# An antibody Fv against a halobacterial output domain

The surface this antibody covers is a set of strands bordered by a short helical stretch, where two acidic side chains sit beside a tyrosine. It belongs to the halobacterial output domain-containing protein of Halobacteria.

Target sequence: MPIQTYRLEVRETDASGIDADVYDAEDMIVASTQVAYEDYGLEAPASRDGSPSAVAEFSTDVTTIDLQFERDDAGFVFRVFGDREEVATVRADDVEWEVD

Starting Fv: VH: QVQLVQSGAEVKKPGASVKVSCKASGYTFTDDFIHWVRQAPGQGLEWMGRINPEYGPTKYAPRLQDRVTMTRDTSTSTVYMELSSLRSEDTAVYYCARQDIFTPDYFAVWGQGTTVTVSS VL: DVVMTQSPLSLPVTLGQPASISCKSSQSSGDPRAKLYLNWFQQRPGQSPRRLIYKLSNRSSGVPDRFSGSGSGTDFTLKISRVEAEDVGVYYCMQGSHSSNTFGQGTRLEIK

Predicted structure:
């Protein structure tokens, strides 16, 4: 495969959870996952200025893009794998994202 | 290898409760969900709810939320589904199924099913 | 609230011939993520369901390449290029999310 540029966007949705999406160069979503705060016993403030988000750009020549997340003591970690090699990571930190 | 093994068949009277177990093996409860799906005789699959066994929170199908309770015991890698106030239309095979860390990677692994018969 | 509608509900097929099963989502949005949550399951007589296809078109381990999934928008299709005797059973589509997990009604495939 030729090298292509991708973008991982991680965004909070209405203080209820997190959407994580990988876009290709044509802005088509090629991988996606979702986290609901309620599934982890978490809450975000009902009202605040702007929803938190994070972005990572990366380039790779792989045939498959996979997106995983994990929960640890401090937040959610979103990892992108290309042909089983990690090619991008974004963290949604509980303190920075005001999640409790 | 990952497996889900369920408790045996149950026969109950209307108004009783039933508690079905689902024991996971070949992995530890981390970043996964255990779902329950039932199937009445000759009918399709009906999603009942899910539990996050590591952290405990649950979500139930609205039609069942007044009667269903899901719990877990992390020390035995077992989840439980309890359905109360049983009716004849609750006669079904009850399955547990795993949603693993590749969300939304749904139900690569299913339990063998537990037949619950509700008859007077 | 999302309804998954399968057609046909009964599908008699001659051995060696192709089969096609349609699944339509009632969700009217053009959500580009919807296809990534589409799964297909097979249930052989007397057995637990088995996942065939996940994330629209990915075959699960051990699933023959005669099975393929496709679709866009709200319209999804499972195809079997050449039906074999072991393919007898009921096929379900499912669109999963953290808020909703909805199965289609099932399509019963039989050898005629």
């Amino acid at each position: 495969m030729p090298i292509q540029t991708y973008r991982l966007e991680v965004r909070e949705t209405d203080a209820s959870g997190i959407d994580a999406d990988v876009y290709d160069a044509e802005d088509m979503i090629v991988a996606s996952t979702q986290v609901a705060y309620e599934d982890y016993g978490l809450e975000a403030p009902a009202s605040r200025d702007g929803s938190p988000s994070a972005v990572a750009e990366f380039s790779t020549d792989v045939t498959t893009i996979d997106l995983q997340f994990e929960r640890d003591d401090a937040g959610f970690v979103f990892r992108v794998f290309g042909d089983r090699e990690e090619v991008a990571t974004v963290r949604a930190d509980d303190v920075e994202w005001e999640v409790d | 290898q990952v497996q889900l093994v369920q408790s045996g068949a149950e026969v109950k009277k209307p108004g009783a409760s039933v508690k079905v177990s689902c024991k996971a093996s070949g992995y530890t409860f981390t970043d996964d969900f255990i779902h329950w799906v039932r199937q009445a005789p000759g009918q399709g699959l009906e999603w009942m709810g899910r539990i996050n066994p590591e952290y405990g929170p649950t979500k139930y199908a609205p039609r069942l939320q007044d009667r269903v309770t899901m719990t877990r015991d992390t020390s035995t890698s077992t989840v439980y589904m309890e359905l109360s106030s049983l009716r004849s239309e609750d006669t079904a095979v009850y399955y547990c199924a795993r949603q693993d860390i590749f969300t939304p990677d749904y139900f690569a692994v299913w339990g063998q099913g537990t037949t619950v018969t509700v008859s007077s | 609230d999302v309804v998954m509608t399968q057609s046909p509900l009964s599908l008699p097929v001659t051995l060696g011939q192709p089969a096609s099963i349609s699944c339509k989502s009632s969700q009217s949005s053009g959500d580009p993520r919807a296809k990534l949550y589409l799964n297909w399951f097979q249930q052989r007589p007397g057995q637990s369901p088995r996942r065939l296809i996940y994330k629209l078109s990915n075959r699960s381990s051990g699933v023959p390449d005669r099975f393929s999934g496709s679709g866009s928008g709200t319209d999804f299709t499972l195809k079997i290029s050449r039906v074999e005797a072991e393919d007898v059973g009921v096929y379900y589509c499912m669109q999963g999310s953290h808020s909703s997990n909805t199965f289609g009604q099932g399509t019963r495939l039989e050898i005629k």

Binder residues are marked heavy or light, and each chain is numbered sequentially, not by an antibody scheme. All structures and binding effects here are computed predictions, not experimental findings.

## Round 1: heavy R50H

Histidine replaces heavy R50, which forms a salt bridge from CDR-H2 to target D39. With R50H, the modelled binder appears to bind less tightly than the starting design. Histidine still hydrogen bonds to target D39, but this shorter, mostly neutral side chain probably cannot match a charge pair. Light K55 gains a salt bridge to target D66, yet the starting design remains the current lead.

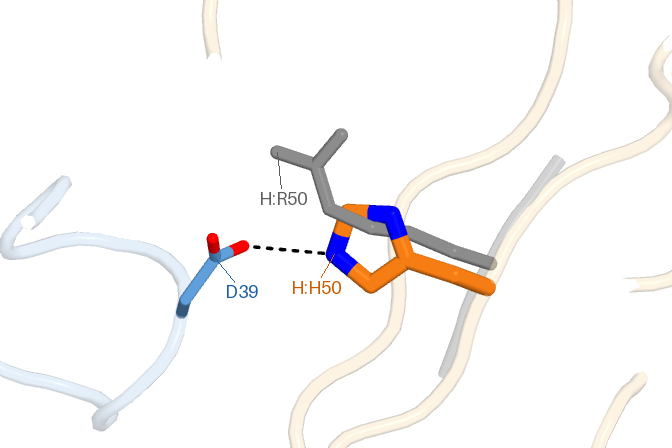
Heavy R50H beside target D39, with the old side chain gray, the new one orange and the target blue. Only one of the repeated predictions is pictured each time, with dashes for its possible hydrogen bonds; the text goes by what most predictions agree on, which may be fewer bonds.

## Round 2: heavy F33N and light Y37N

Two aromatics become asparagine: heavy F33 in CDR-H1, which rests against target D39 and Y40, and light Y37 in CDR-L1, which hydrogen bonds to target S32 and touches Q34. What the pair does to predicted binding is reduce it sharply. No reliable pose emerges. Lost aromatic packing is a plausible cause, though neither substitution can be singled out.

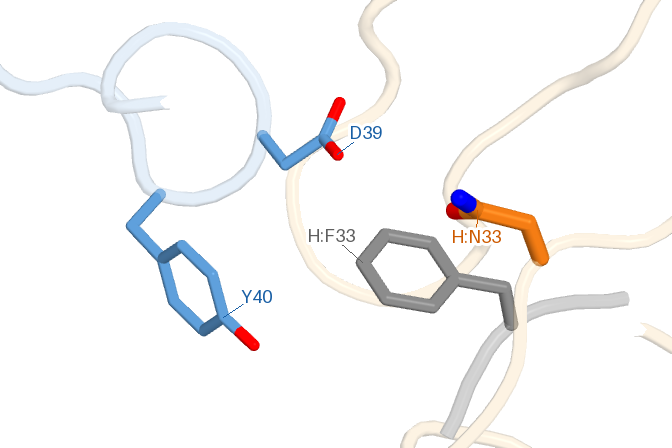
Heavy F33N with target D39 and Y40.

## Round 3: heavy P57R

Heavy P57 in CDR-H2 lies against target D39 and Y40. With arginine introduced there, predicted affinity falls steeply. The complex is too uncertain for contacts to explain this, but arginine may be too bulky for the site despite the acids nearby.

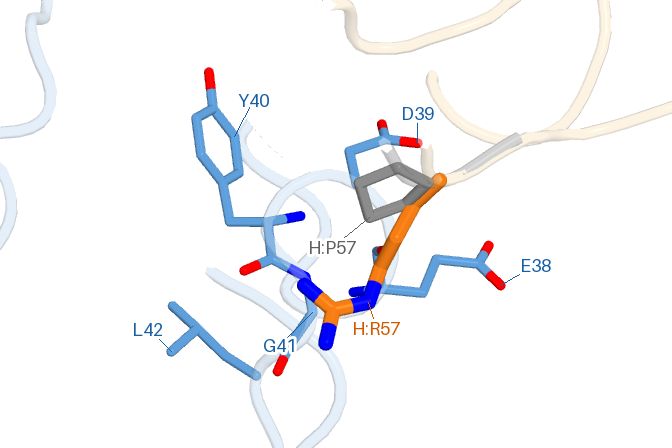
Heavy P57R, laid onto the earlier pose, with target E38, D39, Y40, G41 and L42.

## Round 4: heavy F33Y and light S97T

Heavy F33, against target D39 and Y40, gains a hydroxyl, while light S97 in CDR-L3, which grazes target Q34, gains a methyl. The direction of predicted binding is sharply downward. The binder cannot be placed with confidence. The hydroxyl might crowd the target helix, but the two effects are not separated.

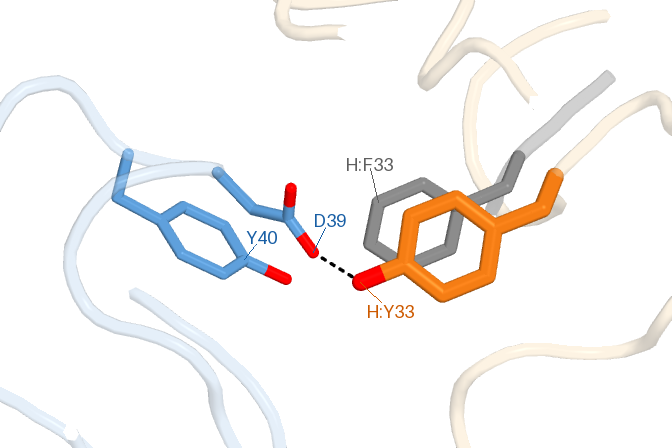
Heavy F33Y with target D39 and Y40.

## Round 5: heavy R50F

Phenylalanine replaces heavy R50, the charged partner of target D39. Through this substitution, predicted affinity falls far below that of the current lead. No trustworthy pose results, plausibly because a nonpolar ring offers the carboxylate neither charge nor hydrogen bond.

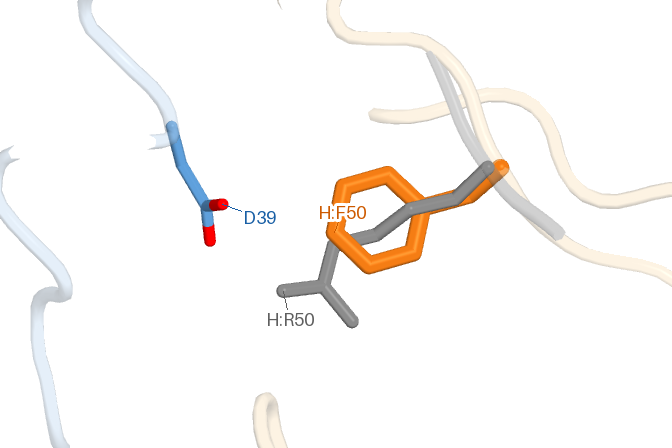
Heavy R50F with target D39.

## Round 6: heavy F102G

Heavy F102 in CDR-H3, which leans on target Q68, is cut back to glycine. With F102G, the binder is predicted to bind more tightly, and it becomes the current lead.

The glycine makes a backbone-to-backbone hydrogen bond with target F69. Heavy T103 takes up the contact with target Q68, and light Y37 settles against target S32 and bonds to the T33 backbone, although heavy F33 loses target Y40. Removing the ring probably lets the loop's main chain approach the strand.

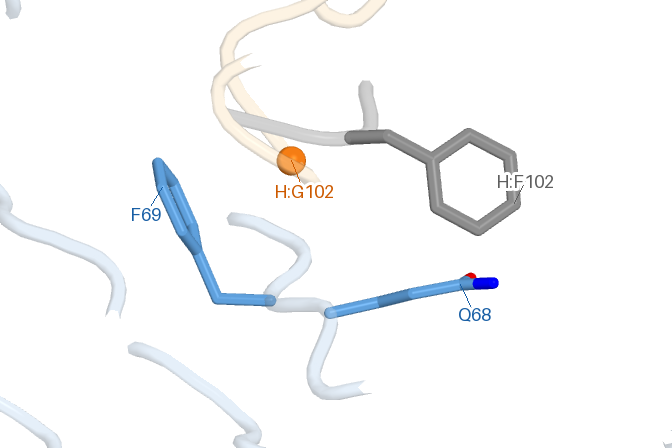
Heavy F102G with target Q68 and F69.

## Round 7: heavy G102M

Methionine replaces heavy G102, whose backbone pairs with target F69. What this does to computed binding is reduce it, so glycine stays. Methionine touches target E70, but the backbone pairing disappears, as do the contacts light Y37 has just gained. A hydrophobic side chain here seems to favor a loop position that sacrifices main-chain bonding.

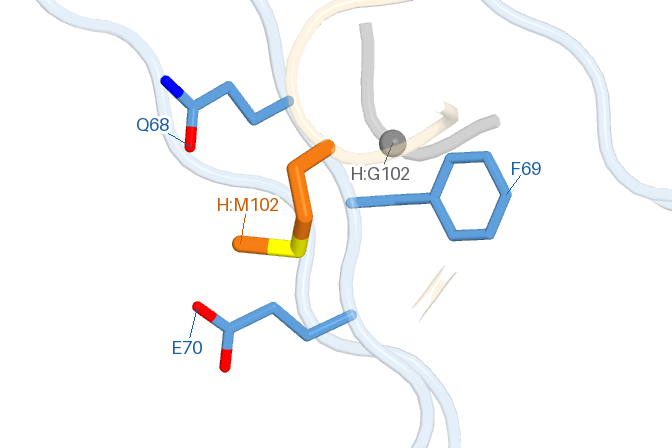
Heavy G102M with target Q68, F69 and E70.

## Round 8: heavy P57A and heavy G102R

Heavy P57, against target D39 and Y40, becomes alanine, and heavy G102, bonded to target F69, becomes arginine. With both introduced, predicted affinity rises, and both are carried forward.

Heavy A57 still touches target D39. Heavy R102 keeps the backbone pairing with target F69, adds a bond from its backbone to T33, and lies against Q68 and F69. Heavy P104 meets target S32, while some packing elsewhere is lost, including heavy Y55 on target R71. Arginine may combine main-chain bonding with useful packing, but the gain belongs to the pair.

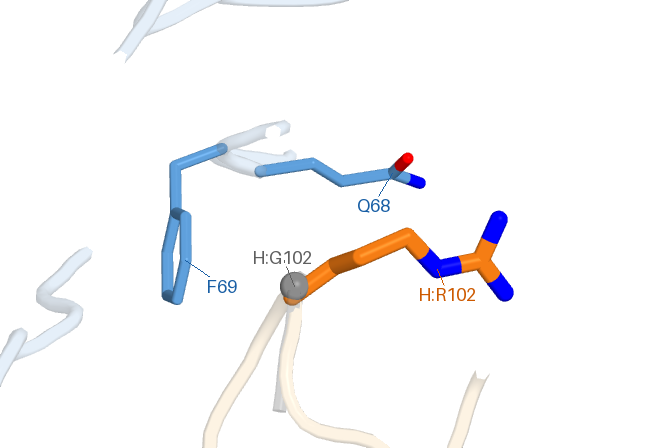
Heavy G102R with target Q68 and F69.

## Round 9: heavy I101P

Heavy I101 in CDR-H3, in contact with target F69, becomes proline. The direction of predicted binding is upward, making this the current lead. Proline only brushes target T33, Q34, Y40 and F69, and heavy R102 loses its packing against target Q68, so contacts do not explain the gain. Proline may stiffen the loop in a shape suited to binding.

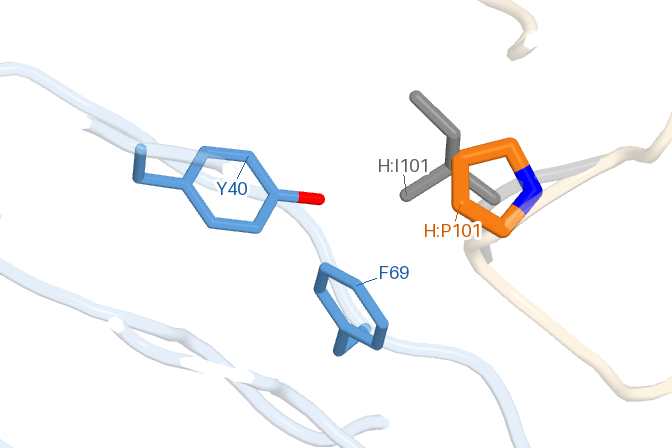
Heavy I101P with target Y40 and F69.

## Round 10: heavy R102M

Heavy R102 bonds through its backbone to target T33 and F69 and also rests on the latter. Through its replacement by methionine, predicted affinity falls sharply, and arginine is retained. The bond to target T33 survives, but the F69 contacts vanish, along with the salt bridge from light K55 to target D66. Both hydrophobic residues seen at this position lack the backbone pairing, which suggests that it matters.

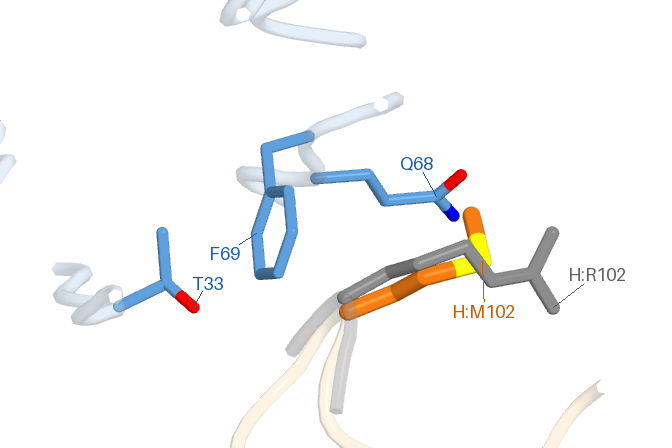
Heavy R102M with target T33, Q68 and F69.

## Round 11: light H98Y

Light H98 in CDR-L3 touches target A36 in the current lead. With tyrosine there, the modelled binder appears to bind about as tightly, and the substitution is not kept. The larger ring spreads over target Q34, V35 and A36, so extra packing alone seems to bring little.

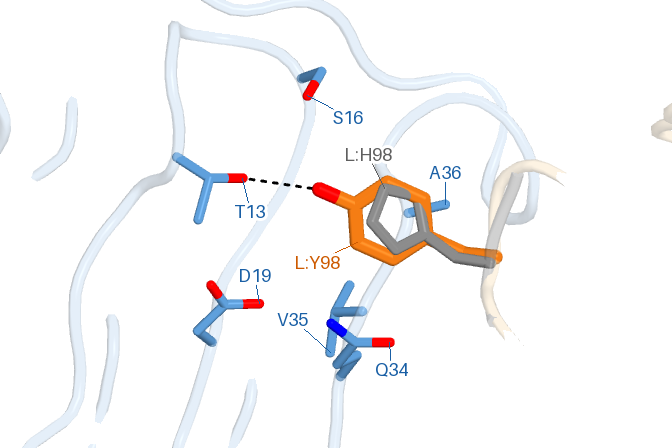
Light H98Y with target T13, S16, D19, Q34, V35 and A36.

## Round 12: light H98N

Light H98, against target A36, now becomes asparagine. What this variant does to predicted binding is weaken it. Asparagine only skims target Q34, V35 and A36. Light R33 gains contacts with target S32, but light Y37 loses target T33 and Q34, and light L36 loses target I29. The smaller residue may leave the light chain less well seated.

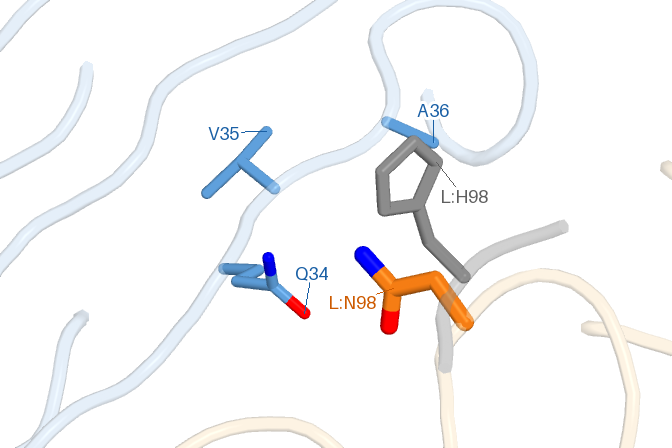
Light H98N with target Q34, V35 and A36.

## Round 13: light Y37N and light S97T

Light Y37 hydrogen bonds to target S32 and the T33 backbone and covers S32 and Q34, while light S97 just reaches target Q34. With Y37N and S97T introduced, predicted affinity falls. Neither new residue holds a lasting target contact, and light L36 and K55 lose target I29 and D66, respectively. The missing tyrosine is the likelier cause, though this round does not isolate it.

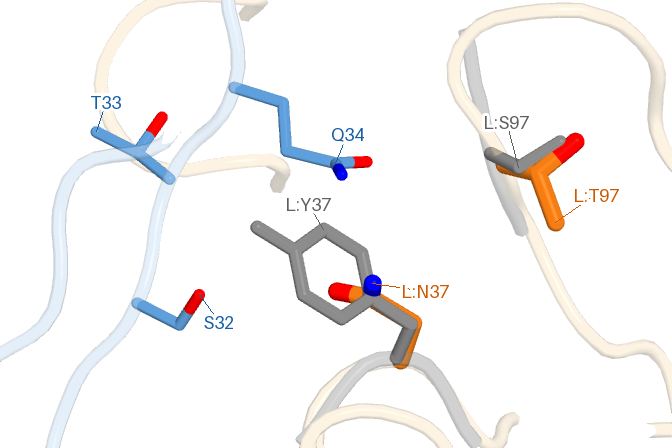
Light Y37N and light S97T with target S32, T33 and Q34.

## Round 14: heavy R50S

Heavy R50, still paired with target D39, shrinks to serine. The direction of computed binding is steeply downward. Serine makes no stable contact, and light L36 and Y37 shed contacts too. Heavy K59 forms a salt bridge with target D39 without rescuing the design. All three replacements suggest a need for arginine's charge and reach at this particular position.

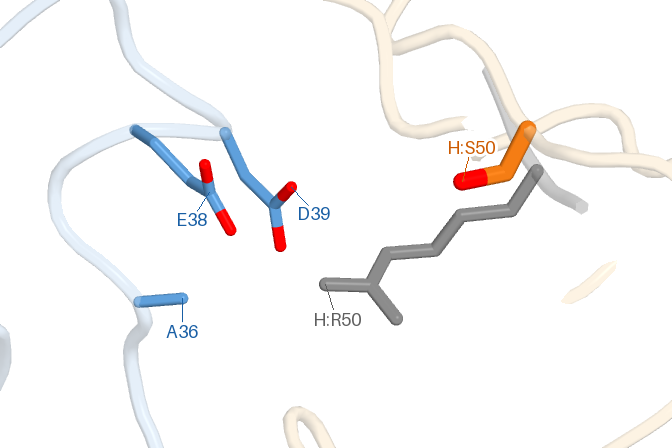
Heavy R50S with target A36, E38 and D39.

## Round 15: light H98R

Arginine replaces light H98, which rests on target A36. Through this substitution, predicted affinity rises, and the variant becomes the current lead.

Light R98 forms a salt bridge with target D19 and lies along G17, Q34 and A36. It also hydrogen bonds through its own backbone to target Q34, and bonds to the backbone of V35. Since tyrosine's added packing brings no predicted gain, the charge pair and hydrogen bonds probably make the difference.

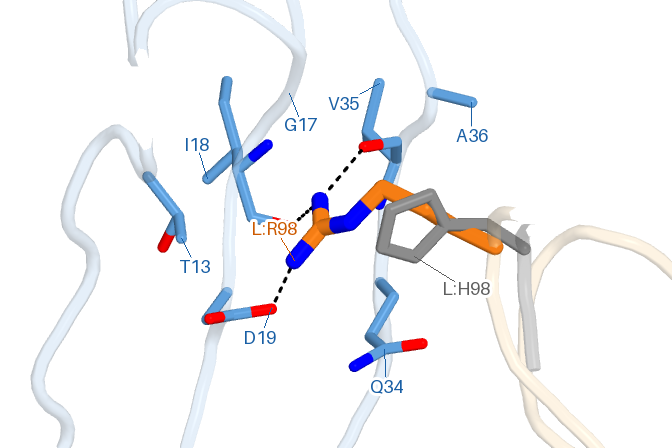
Light H98R with target T13, G17, I18, D19, Q34, V35 and A36.

## Round 16: heavy N52M

Heavy N52 in CDR-H2 hydrogen bonds to the backbone of target D39. With methionine in its place, the binder is expected to bind less tightly. Methionine meets target Y40, but heavy F33 loses that residue and light L36 loses target V30. Nonpolar contact seems a poor exchange for a well-placed amide.

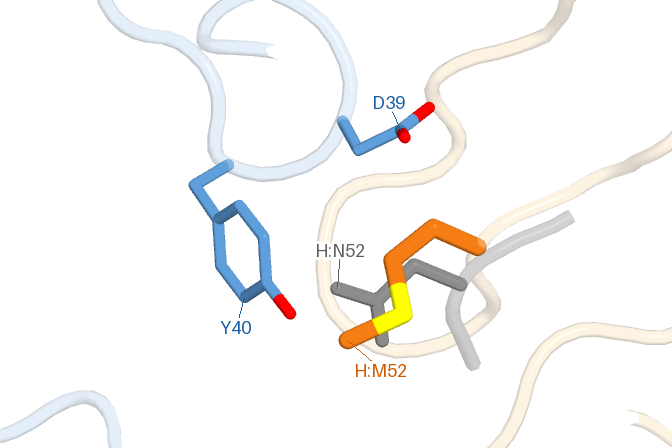
Heavy N52M with target D39 and Y40.

## Round 17: light Y37N

Light Y37, which spans target S32 to Q34 and hydrogen bonds to S32 and the T33 backbone, becomes asparagine on its own. What this does to predicted binding is reduce it. Asparagine scarcely reaches target Q34, light R98 loses its hold on that residue, and light L36 loses target V30. The tyrosine appears both to grip the strand and to support its neighbors.

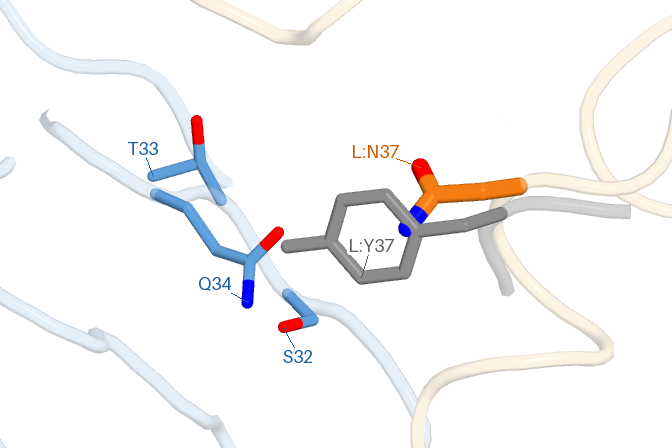
Light Y37N with target S32, T33 and Q34.

## The final design

The best design is that of round 15, carrying heavy P57A, I101P and F102R with light H98R. It is predicted to bind far better than the starting design, and its interface is modelled with confidence.

Final Fv: VH: QVQLVQSGAEVKKPGASVKVSCKASGYTFTDDFIHWVRQAPGQGLEWMGRINPEYGATKYAPRLQDRVTMTRDTSTSTVYMELSSLRSEDTAVYYCARQDPRTPDYFAVWGQGTTVTVSS VL: DVVMTQSPLSLPVTLGQPASISCKSSQSSGDPRAKLYLNWFQQRPGQSPRRLIYKLSNRSSGVPDRFSGSGSGTDFTLKISRVEAEDVGVYYCMQGSRSSNTFGQGTRLEIK

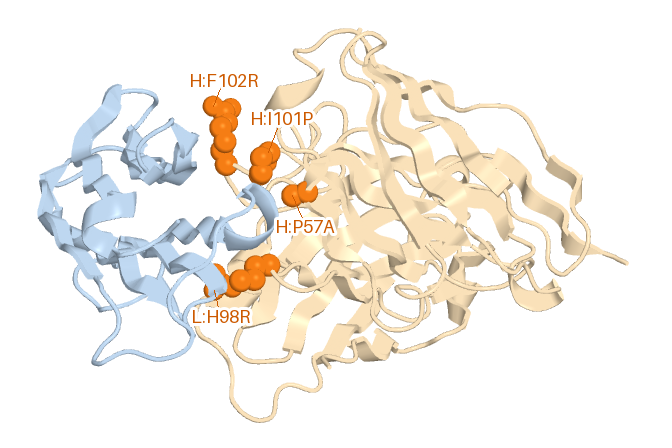
The whole final complex, with the target pale blue, the binder pale orange and side chains that differ from the start as orange spheres.

## What this target wants from a binder

The predictions favor positive side chains placed to reach particular acids: heavy R50 for target D39 and light R98 for target D19. Heavy K59, light R33 and light K55 add salt bridges but are never varied. At the target helix, the favored arrangement has the amide of heavy N52, a compact residue at heavy 57 and phenylalanine at heavy 33, though the last is tested only in paired substitutions.

Along the strands, the predictions favor hydrogen bonds to the target's main chain. Arginine or glycine at heavy 102 pairs with target F69, proline at heavy 101 may steady that loop, and tyrosine at light 37 supplies both ring and hydroxyl to target S32 through Q34.

They disfavor phenylalanine or methionine at heavy 102, methionine at heavy 52, asparagine at light 37 or 98, and loss of arginine at heavy 50. Heavy P57R suggests that positive charge merely near an acidic patch is not enough: the side chain must also fit its position.